# Substitutions in an antibody Fv directed at a Burkholderia CdiI immunity protein

The target was a CdiI immunity protein domain-containing protein from Burkholderia.

Target sequence: MDTKHVELDQFISIYFGQDFDLFGNTIPEIVADYVSSSTEAERKKLLFDIDEFISLHPTDMEDAFENQFGKWFGVDLWGHTAKSFLEEIKRLLP

Starting Fv, numbered sequentially along each chain: VH: EVQLVESGGGLVQPGGSLRLSCAASGFTISKYISHWVRQAPGKGLEWVGALGGSGNTKYNSNLKSRFTISRDTSKNTVYLQMNSLRAEDTAVYYCARSTLSRHGIIIEYWGQGTLVTVSS VL: DIQMTQSPSSLSASVGDRVTITCRASESIDDFLSWYQQKPGKAPKLLIYNADDLLSGVPSRFSGSGSGTDFTLTISSLQPEDFATYYCKQDFSTPYTFGQGTKVEIK

Predicted starting complex, target first:
């Protein structure tokens, strides 16, 4: 699969996929599970991918997010926009 | 060194109950997804269920009313409680753990299994 | 539930042969597929994940391909230690399901 932002794509696909509730019931719980099972290098790459995605989509972020991640992930069902979701993930990363 | 050691298997009569244990070492069970997978003699592999790091469980729908997965984090141990056992539940039961969380729930680490025989 | 169908159910081959095993999912599972090797009396051993990613330590003669519903495990030059039963597993959604297995036997 050819994907931009490889770590961000993997993070969303796994932790917010169809079986997200095996990792946690809330975004903070799910992120805590990711942190406990990932390396520092992976976490830094995730943060970089988030920053790069935001910088590349200053006016079209919601559409770009939906096009890339919306197949399995309804960010609105979590009470977020793409922007607020990505900012929340960043806030929860150490 | 990740290790999983199952115990508690044996002979049980139909309708009976049995609790299997899976002692884990080399990692903290509450930080990973634990699985039970079974294999009837001479047959293929069947996923029984999983217990997530958060404590949530999922089960093979054909088994969920009779089987319960739980854990005791102070003992680093996962359990499979099996009730209302039937002859078709005869199998080797494996405890397993996911390691790689990319692109789904990948099972990498397996115990050696414990045999459950359901026979009158 | 997602059904996984393997083909063939068994095969006989000689050392050095190229062996191909297929696995079909009843609905798209993208690339969420693993391959396992199991020898008699032993637990399964993971070989390949994400359809085509080789686990560290697994010999390079093993390869996987496919996405969607059709997947293939290939052993490019069969070795004596490769005689075993092989299972695919979909990693897409619960209940996680295995194929029925392919037994690879010495000819």
């Amino acid at each position: 699969m050819d994907t931009k932002h490889v770590e961000l794509d993997q993070f969303i696909s796994i932790y917010f996929g169809q079986d997200f509730d095996l990792f946690g019931n809330t975004i903070p719980e799910i992120v805590a599970d990711y942190v406990s099972s990932s390396t520092e290098a992976e976490r830094k790459k995730l943060l970089f991918d988030i920053d790069e995605f935001i910088s590349l989509h200053p006016t079209d972020m919601e559409d770009a997010f939906e096009n890339q991640f919306g197949k399995w992930f309804g960010v609105d069902l979590w009470g977020h926009t793409a922007k607020s979701f990505l900012e929340e993930i960043k806030r929860l990363l150490p | 060194e990740v290790q999983l050691v199952e115990s508690g298997g044996g002979l049980v009569q139909p309708g009976g109950s049995l609790r299997l244990s899976c002692a884990a070492s080399g990692f903290t069970i509450s930080k990973y997804i634990s699985h039970w997978v079974r294999q009837a003699p001479g047959k293929g592999l069947e996923w029984v269920g999983a217990l997530g790091g958060s404590g949530n469980t999922k089960y093979n729908s054909n088994l969920k009313s009779r089987f319960t997965i739980s854990r005791d984090t102070s003992k680093n141990t996962v359990y499979l409680q099996m009730n209302s056992l039937r002859a078709e539940d005869t199998a080797v039961y494996y405890c397993a753990r996911s390691t790689l969380s990319r692109h789904g729930i990948i099972i990498e680490y397996w115990g050696q299994g414990t045999l459950v025989t359901v026979s009158s | 539930d997602i059904q996984m169908t393997q083909s063939p159910s068994s095969l006989s081959a000689s050392v050095g042969d190229r062996v191909t095993i297929t696995c079909r999912a009843s609905e798209s599972i993208d690339d969420f597929l693993s391959w396992y090797q199991q020898k008699p009396g032993k637990a399964p051993k993971l070989l390949i994940y994400n359809a085509d990613d080789l686990l560290s330590g697994v010999p390079s003669r093993f390869s996987g391909s496919g996405s969607g519903t059709d997947f293939t495990l290939t052993i490019s030059s069969l070795q004596p230690e490769d005689f075993a039963t092989y299972y695919c597993k979909q990693d897409f959604s619960t209940p996680y399901t295995f194929g029925q297995g392919t037994k690879v036997e010495i000819k």

All structures and effects on binding were computed, and none was measured experimentally.

Candidate 1. Heavy-chain K58N, in CDR-H2, was predicted to bind far less strongly than the starting design, which remained the incumbent. Lys58 had formed salt bridges with target Asp19 and Asp21 and packed against Leu22. The variant could not be placed reliably, perhaps because a short, neutral amide could not replace those interactions.

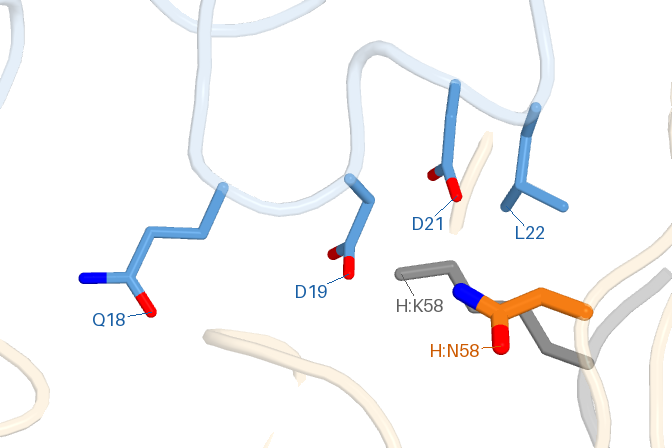
Heavy-chain K58N near target Asp19, Asp21 and Leu22, with the old side chain gray, the new one orange and target residues blue. Only one of the repeated predictions is pictured each time, with dashes for its possible hydrogen bonds; the text goes by what most predictions agree on, which may be fewer bonds.

Candidate 2. With heavy-chain G52A/S54G and light-chain T94P, predicted affinity was maintained, and the incumbent stayed. In a shifted pose, CDR-H2 Ala52 met target Leu22 and the Gly54 backbone hydrogen-bonded to target Asp33. These gains may have been offset at target Asp19, which lost its packing with light-chain Thr94 and its salt bridge with heavy-chain Lys58.

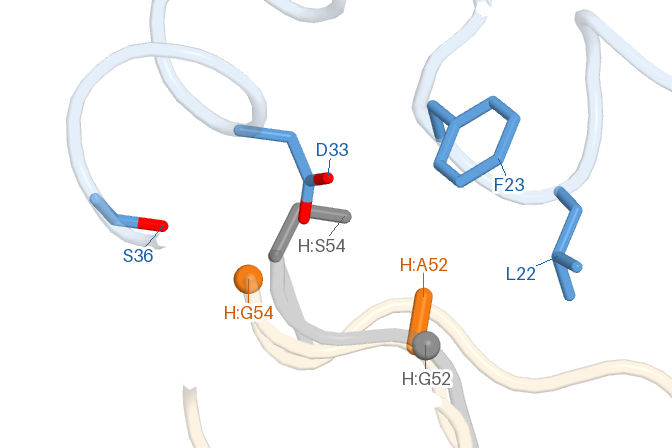
Heavy-chain G52A/S54G near target Leu22 and Asp33, with the old binder superposed on the new pose.

Candidate 3. Heavy-chain S101W with light-chain F92R/T94H was judged neutral for modelled binding and was not retained. In CDR-H3, Trp101 traded a hydrogen bond to target Tyr15 for packing against Ser37. In CDR-L3, Arg92 preserved contact with target Trp72, while His94 lay against target Gln18 instead of Asp19.

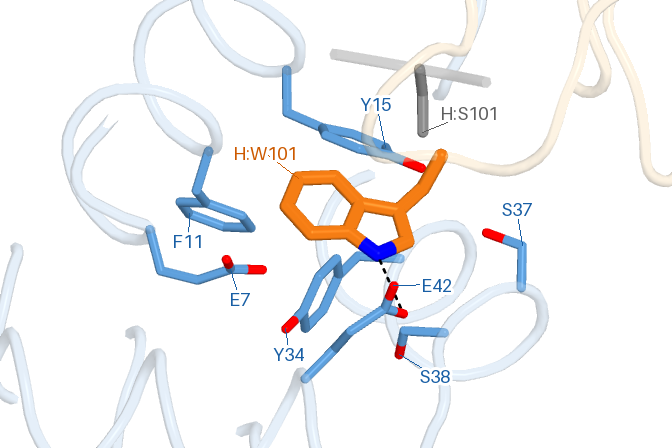
Heavy-chain S101W near target Tyr15 and Ser37.

Candidate 4. Heavy-chain N56Y behaved as an improved binder in the model and became the incumbent. Asn56 had hydrogen-bonded to target Asn25 and the Asp21 backbone. Tyr56 lay across target Leu22, Gly24, Asn25 and Glu29, hydrogen-bonding to the last two, so a broad ring with a polar tip apparently suited this surface. The pose also shifted, and heavy-chain Ser54 gained hydrogen bonds to target Asp33 and the Phe23 backbone.

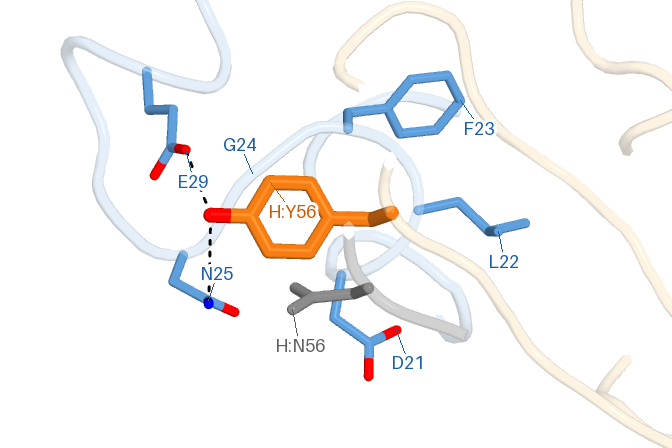
Heavy-chain N56Y near target Leu22, Gly24, Asn25 and Glu29.

Candidate 5. Introducing heavy-chain R102N into CDR-H3 lowered predicted affinity, and it was discarded. Arg102 had only grazed the target, whereas Asn102 hydrogen-bonded to target Glu7 and Glu42. However, the pose moved and heavy-chain Leu100 left target Ile14 and Tyr15, a hydrophobic loss that may have outweighed the new bonds.

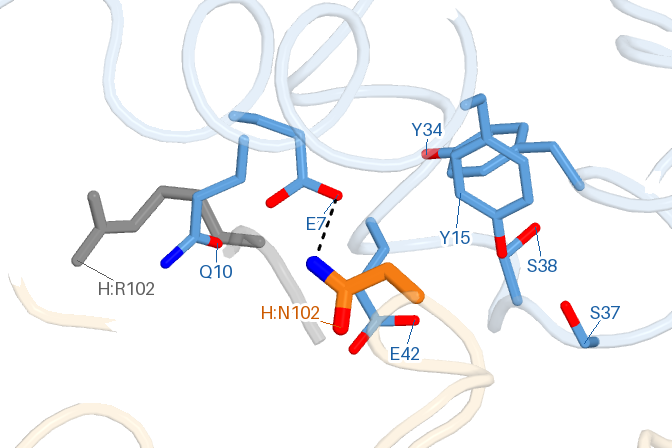
Heavy-chain R102N near target Glu7 and Glu42, with the old binder superposed on the new pose.

Candidate 6. For heavy-chain I33Y/R102Y/G104S, predicted binding deteriorated sharply, and no dependable complex was obtained. In the incumbent, CDR-H1 Ile33 rested on target Phe23, while the two CDR-H3 residues made little contact. Disruption of that hydrophobic pairing was a possible cause, but I33Y was not tested alone.

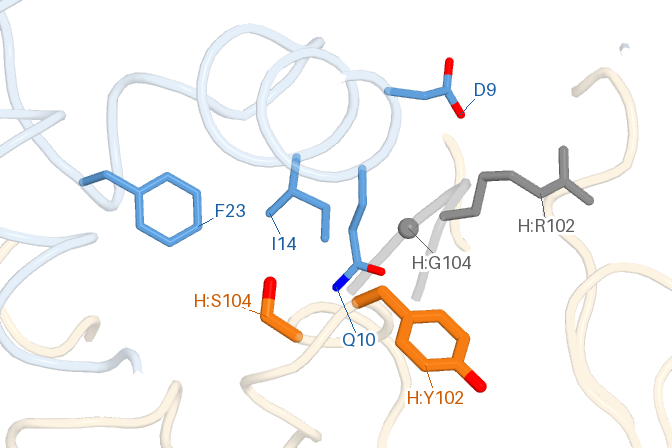
Heavy-chain R102Y/G104S superposed on the earlier pose, near target Asp9, Gln10 and Ile14.

Candidate 7. Heavy-chain S101T appeared in the model to bind about as strongly as the incumbent and was not adopted. Both small hydroxyl side chains merely brushed target Ile14. Neighbouring heavy-chain Leu100 lost contact with target Tyr15 at no evident cost.

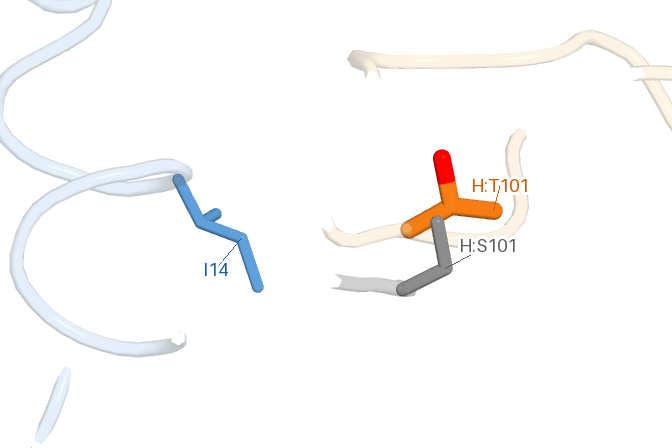
Heavy-chain S101T near target Ile14.

Candidate 8. The computed affinity of heavy-chain S54G/Y56R/G104F decreased relative to the incumbent. Gly54 kept only a backbone hydrogen bond to target Asp33, and Arg56 lacked the tyrosine's bonds to target Asn25 and Glu29. Phe104 reached target Ile14 in a shifted pose, but heavy-chain Leu100 lost its packing there. Any of these changes could have contributed.

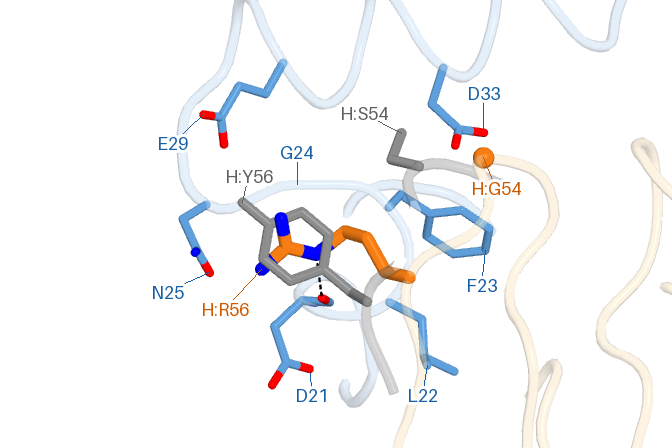
Heavy-chain S54G/Y56R near target Phe23, Asn25, Glu29 and Asp33.

Candidate 9. Light-chain S93D, in CDR-L3, was inconsequential for predicted binding and was not kept. Ser93 had lain at the fringe of target Gln18 and Asp19. Asp93 brought a like charge close to the latter, which this peripheral position seemed to tolerate.

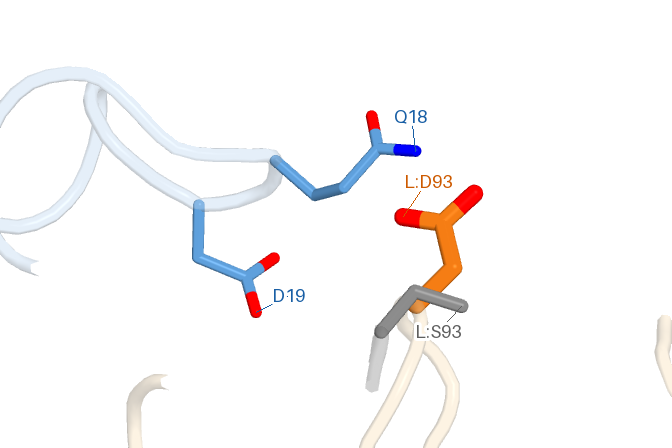
Light-chain S93D near target Gln18 and Asp19.

Candidate 10. Heavy-chain G52K/G53Y/T57I was modelled as a severely compromised binder and could not be positioned with confidence. All three original CDR-H2 residues had lightly touched target Leu22. Replacing adjacent glycines with bulky residues may have crowded the interface or distorted the loop.

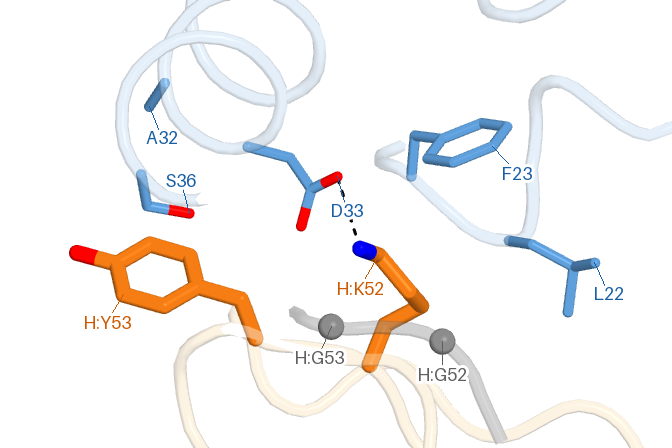
Heavy-chain G52K/G53Y near target Leu22, Phe23 and Asp33.

Candidate 11. Introducing heavy-chain Y56Q/K58R with light-chain T94R greatly lowered predicted affinity and left the binding mode uncertain. The substitutions removed the Tyr56 ring from the target loop around Gly24 and reshaped the cation paired with target Asp19 and Asp21. Conserving that charge and adding another near Asp19 did not suffice in this combination.

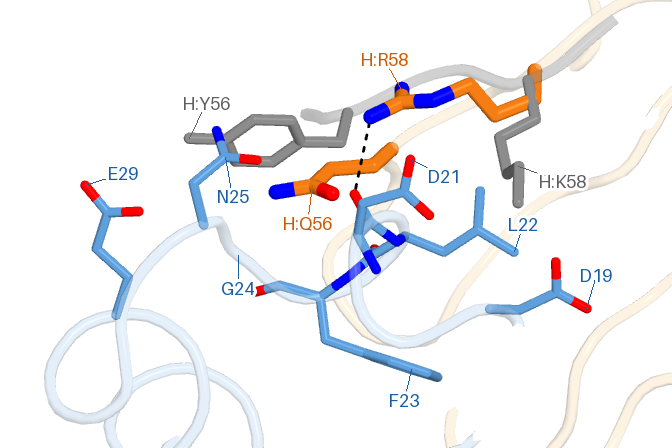
Heavy-chain Y56Q/K58R near target Asp19, Asp21, Asn25 and Glu29.

Candidate 12. For heavy-chain L100W, in CDR-H3, binding was expected to deteriorate. Leu100 had packed against target Ile14 and Tyr15, whereas Trp100 met Gln10 and Ile14. The larger ring presumably fitted less well, and a new salt bridge from heavy-chain Arg102 to target Asp9 did not compensate.

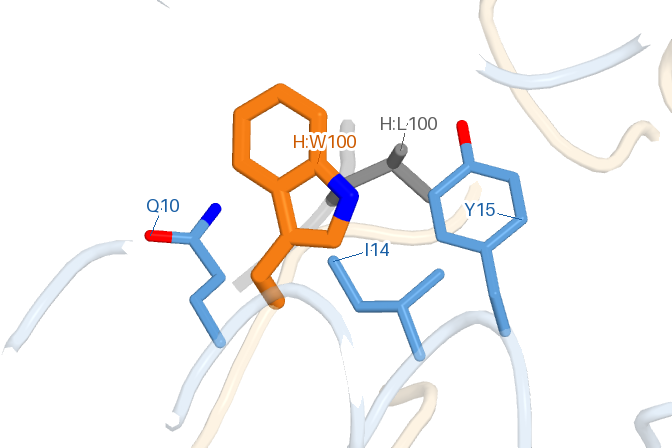
Heavy-chain L100W near target Gln10, Ile14 and Tyr15.

Candidate 13. Heavy-chain Y56R with light-chain F92M/Y96L was predicted to bind about as strongly as the incumbent, which was retained. CDR-L3 gave up packing against target Gln18 and Trp72 and a hydrogen bond to Asp19. In the shifted pose, salt bridges from heavy-chain Arg56 and Arg102 to target Asp21 and Glu7, respectively, may have balanced the losses.

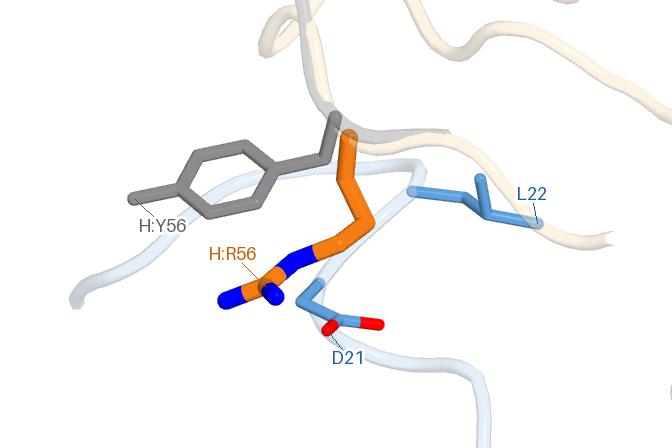
Heavy-chain Y56R near target Asp21 and Leu22, with the old binder superposed on the new pose.

Candidate 14. With heavy-chain G53R, predicted affinity increased, and the substitution was carried forward. Gly53 had scarcely reached the target from CDR-H2. Arg53 formed a salt bridge with target Asp33 and hydrogen bonds to Tyr15 and Ser37, suggesting that a long cationic side chain complemented this acidic, hydroxyl-bearing helical surface.

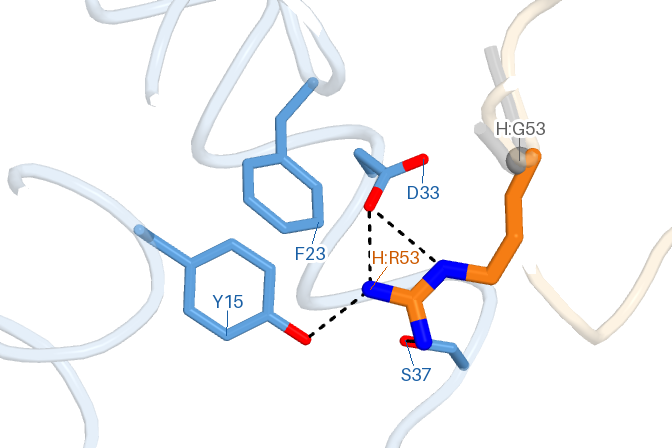
Heavy-chain G53R near target Tyr15, Asp33 and Ser37.

Candidate 15. Heavy-chain R102G/G104A with light-chain F32L represented a gain for computed binding and became the incumbent. Arg102's salt bridge to target Asp9 disappeared, and the new residues made little or no contact. However, heavy-chain His103 now engaged target Asp9 and Ser13, and heavy-chain Leu100 regained target Tyr15. CDR-H3 may have settled more favorably, although no single substitution could be credited.

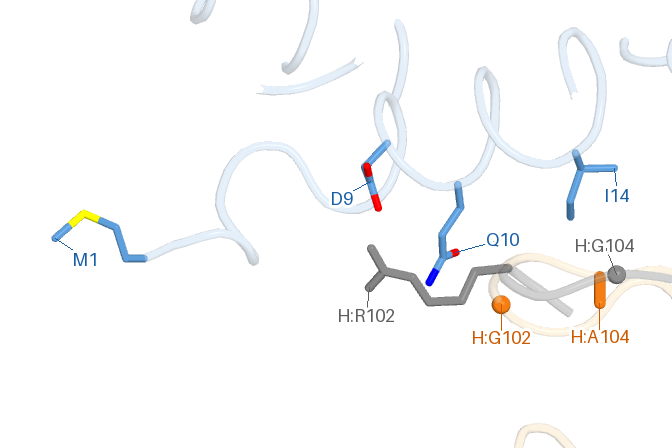
Heavy-chain R102G/G104A near target Asp9, Gln10 and Ile14.

Candidate 16. Heavy-chain R53L/Y56H/G102S behaved computationally as a far poorer binder, yielding no trustworthy complex. Leucine could not reproduce Arg53's polar bonds to target Tyr15, Asp33 and Ser37, and histidine might not reach target Glu29 as Tyr56 had. The individual effects were not separated.

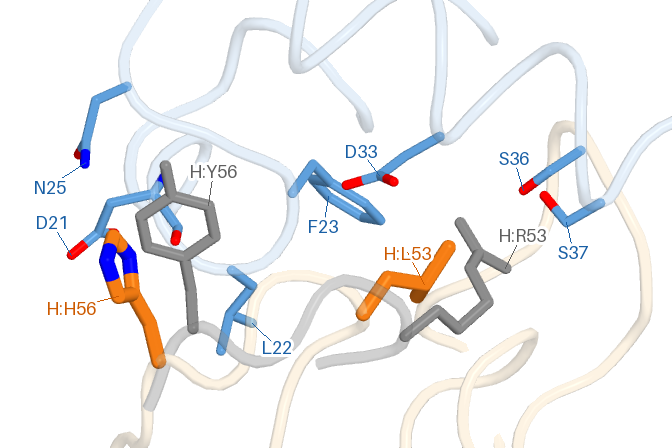
Heavy-chain R53L/Y56H near target Leu22, Asn25, Asp33 and Ser37.

Candidate 17. Introducing heavy-chain S54Q with light-chain F92L/T94S raised predicted affinity, and all three were kept. Gln54 retained a hydrogen bond to target Asp33 and added packing against it. Leu92 still contacted target Gln18 and Trp72. Ser94 preserved the hydrogen bonds to target Asp19 but no longer packed against it, while heavy-chain Lys58 began to. These modest changes did not reveal which substitution mattered.

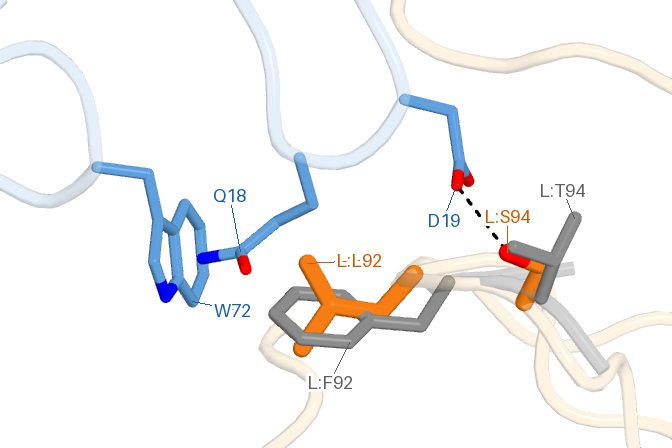
Light-chain F92L/T94S near target Gln18, Asp19 and Trp72.

Candidate 18. For heavy-chain R53I/S101E with light-chain Y96A, modelled binding deteriorated greatly. Ile53 still touched target Asp33 but lacked the arginine's salt bridge and hydrogen bonds. Ala96 lost the hydrogen bond to target Asp19, and Glu101, like the serine before it, found no stable partner. The combined loss of polar interactions was a likely cause.

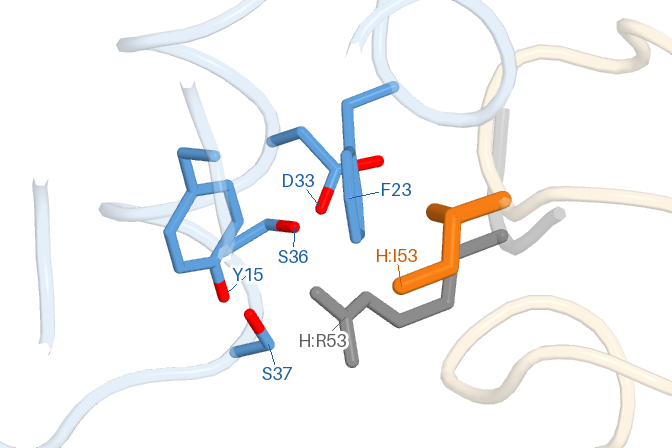
Heavy-chain R53I near target Tyr15, Asp33 and Ser37.

The best design overall was candidate 17, which was predicted to bind far more strongly than the starting Fv and had a confidently modelled interface. It carried heavy-chain G53R/S54Q/N56Y/R102G/G104A and light-chain F32L/F92L/T94S.

Final sequence: VH: EVQLVESGGGLVQPGGSLRLSCAASGFTISKYISHWVRQAPGKGLEWVGALGRQGYTKYNSNLKSRFTISRDTSKNTVYLQMNSLRAEDTAVYYCARSTLSGHAIIIEYWGQGTLVTVSS VL: DIQMTQSPSSLSASVGDRVTITCRASESIDDLLSWYQQKPGKAPKLLIYNADDLLSGVPSRFSGSGSGTDFTLTISSLQPEDFATYYCKQDLSSPYTFGQGTKVEIK

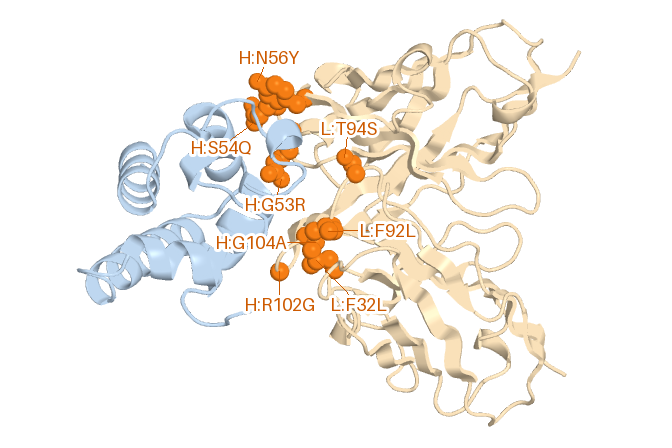
The final complex, with the target pale blue, the binder pale orange and side chains differing from the start shown as orange spheres.

The predictions favored a CDR-H2 that covered target Leu22 and Phe23 while pairing with the surrounding acids. This meant heavy-chain arginine at 53 for target Asp33, tyrosine at 56 for the target loop and Glu29, and lysine at 58 for target Asp19 and Asp21. Each choice was supported by a single-substitution comparison.

Support for the other positions came mainly from modelled contacts. Aliphatic heavy-chain Ile33, Ala50, Leu100 and Ile105 covered target Ile14, Tyr15, Leu22 and Phe23, while polar heavy-chain Gln54 and His103 bonded to target Asp33 and Asp9, respectively. Light-chain Ser94 and Tyr96 offered hydroxyls to target Asp19, light-chain Leu92 lay against target Trp72, and light-chain Asp30 paired with target Lys71.

The predictions disfavored asparagine at heavy-chain 58 or 102, tryptophan at heavy-chain 100, and combinations that made heavy-chain 53 hydrophobic or enlarged both 52 and 53. New contacts tended not to help when they came at the expense of established packing.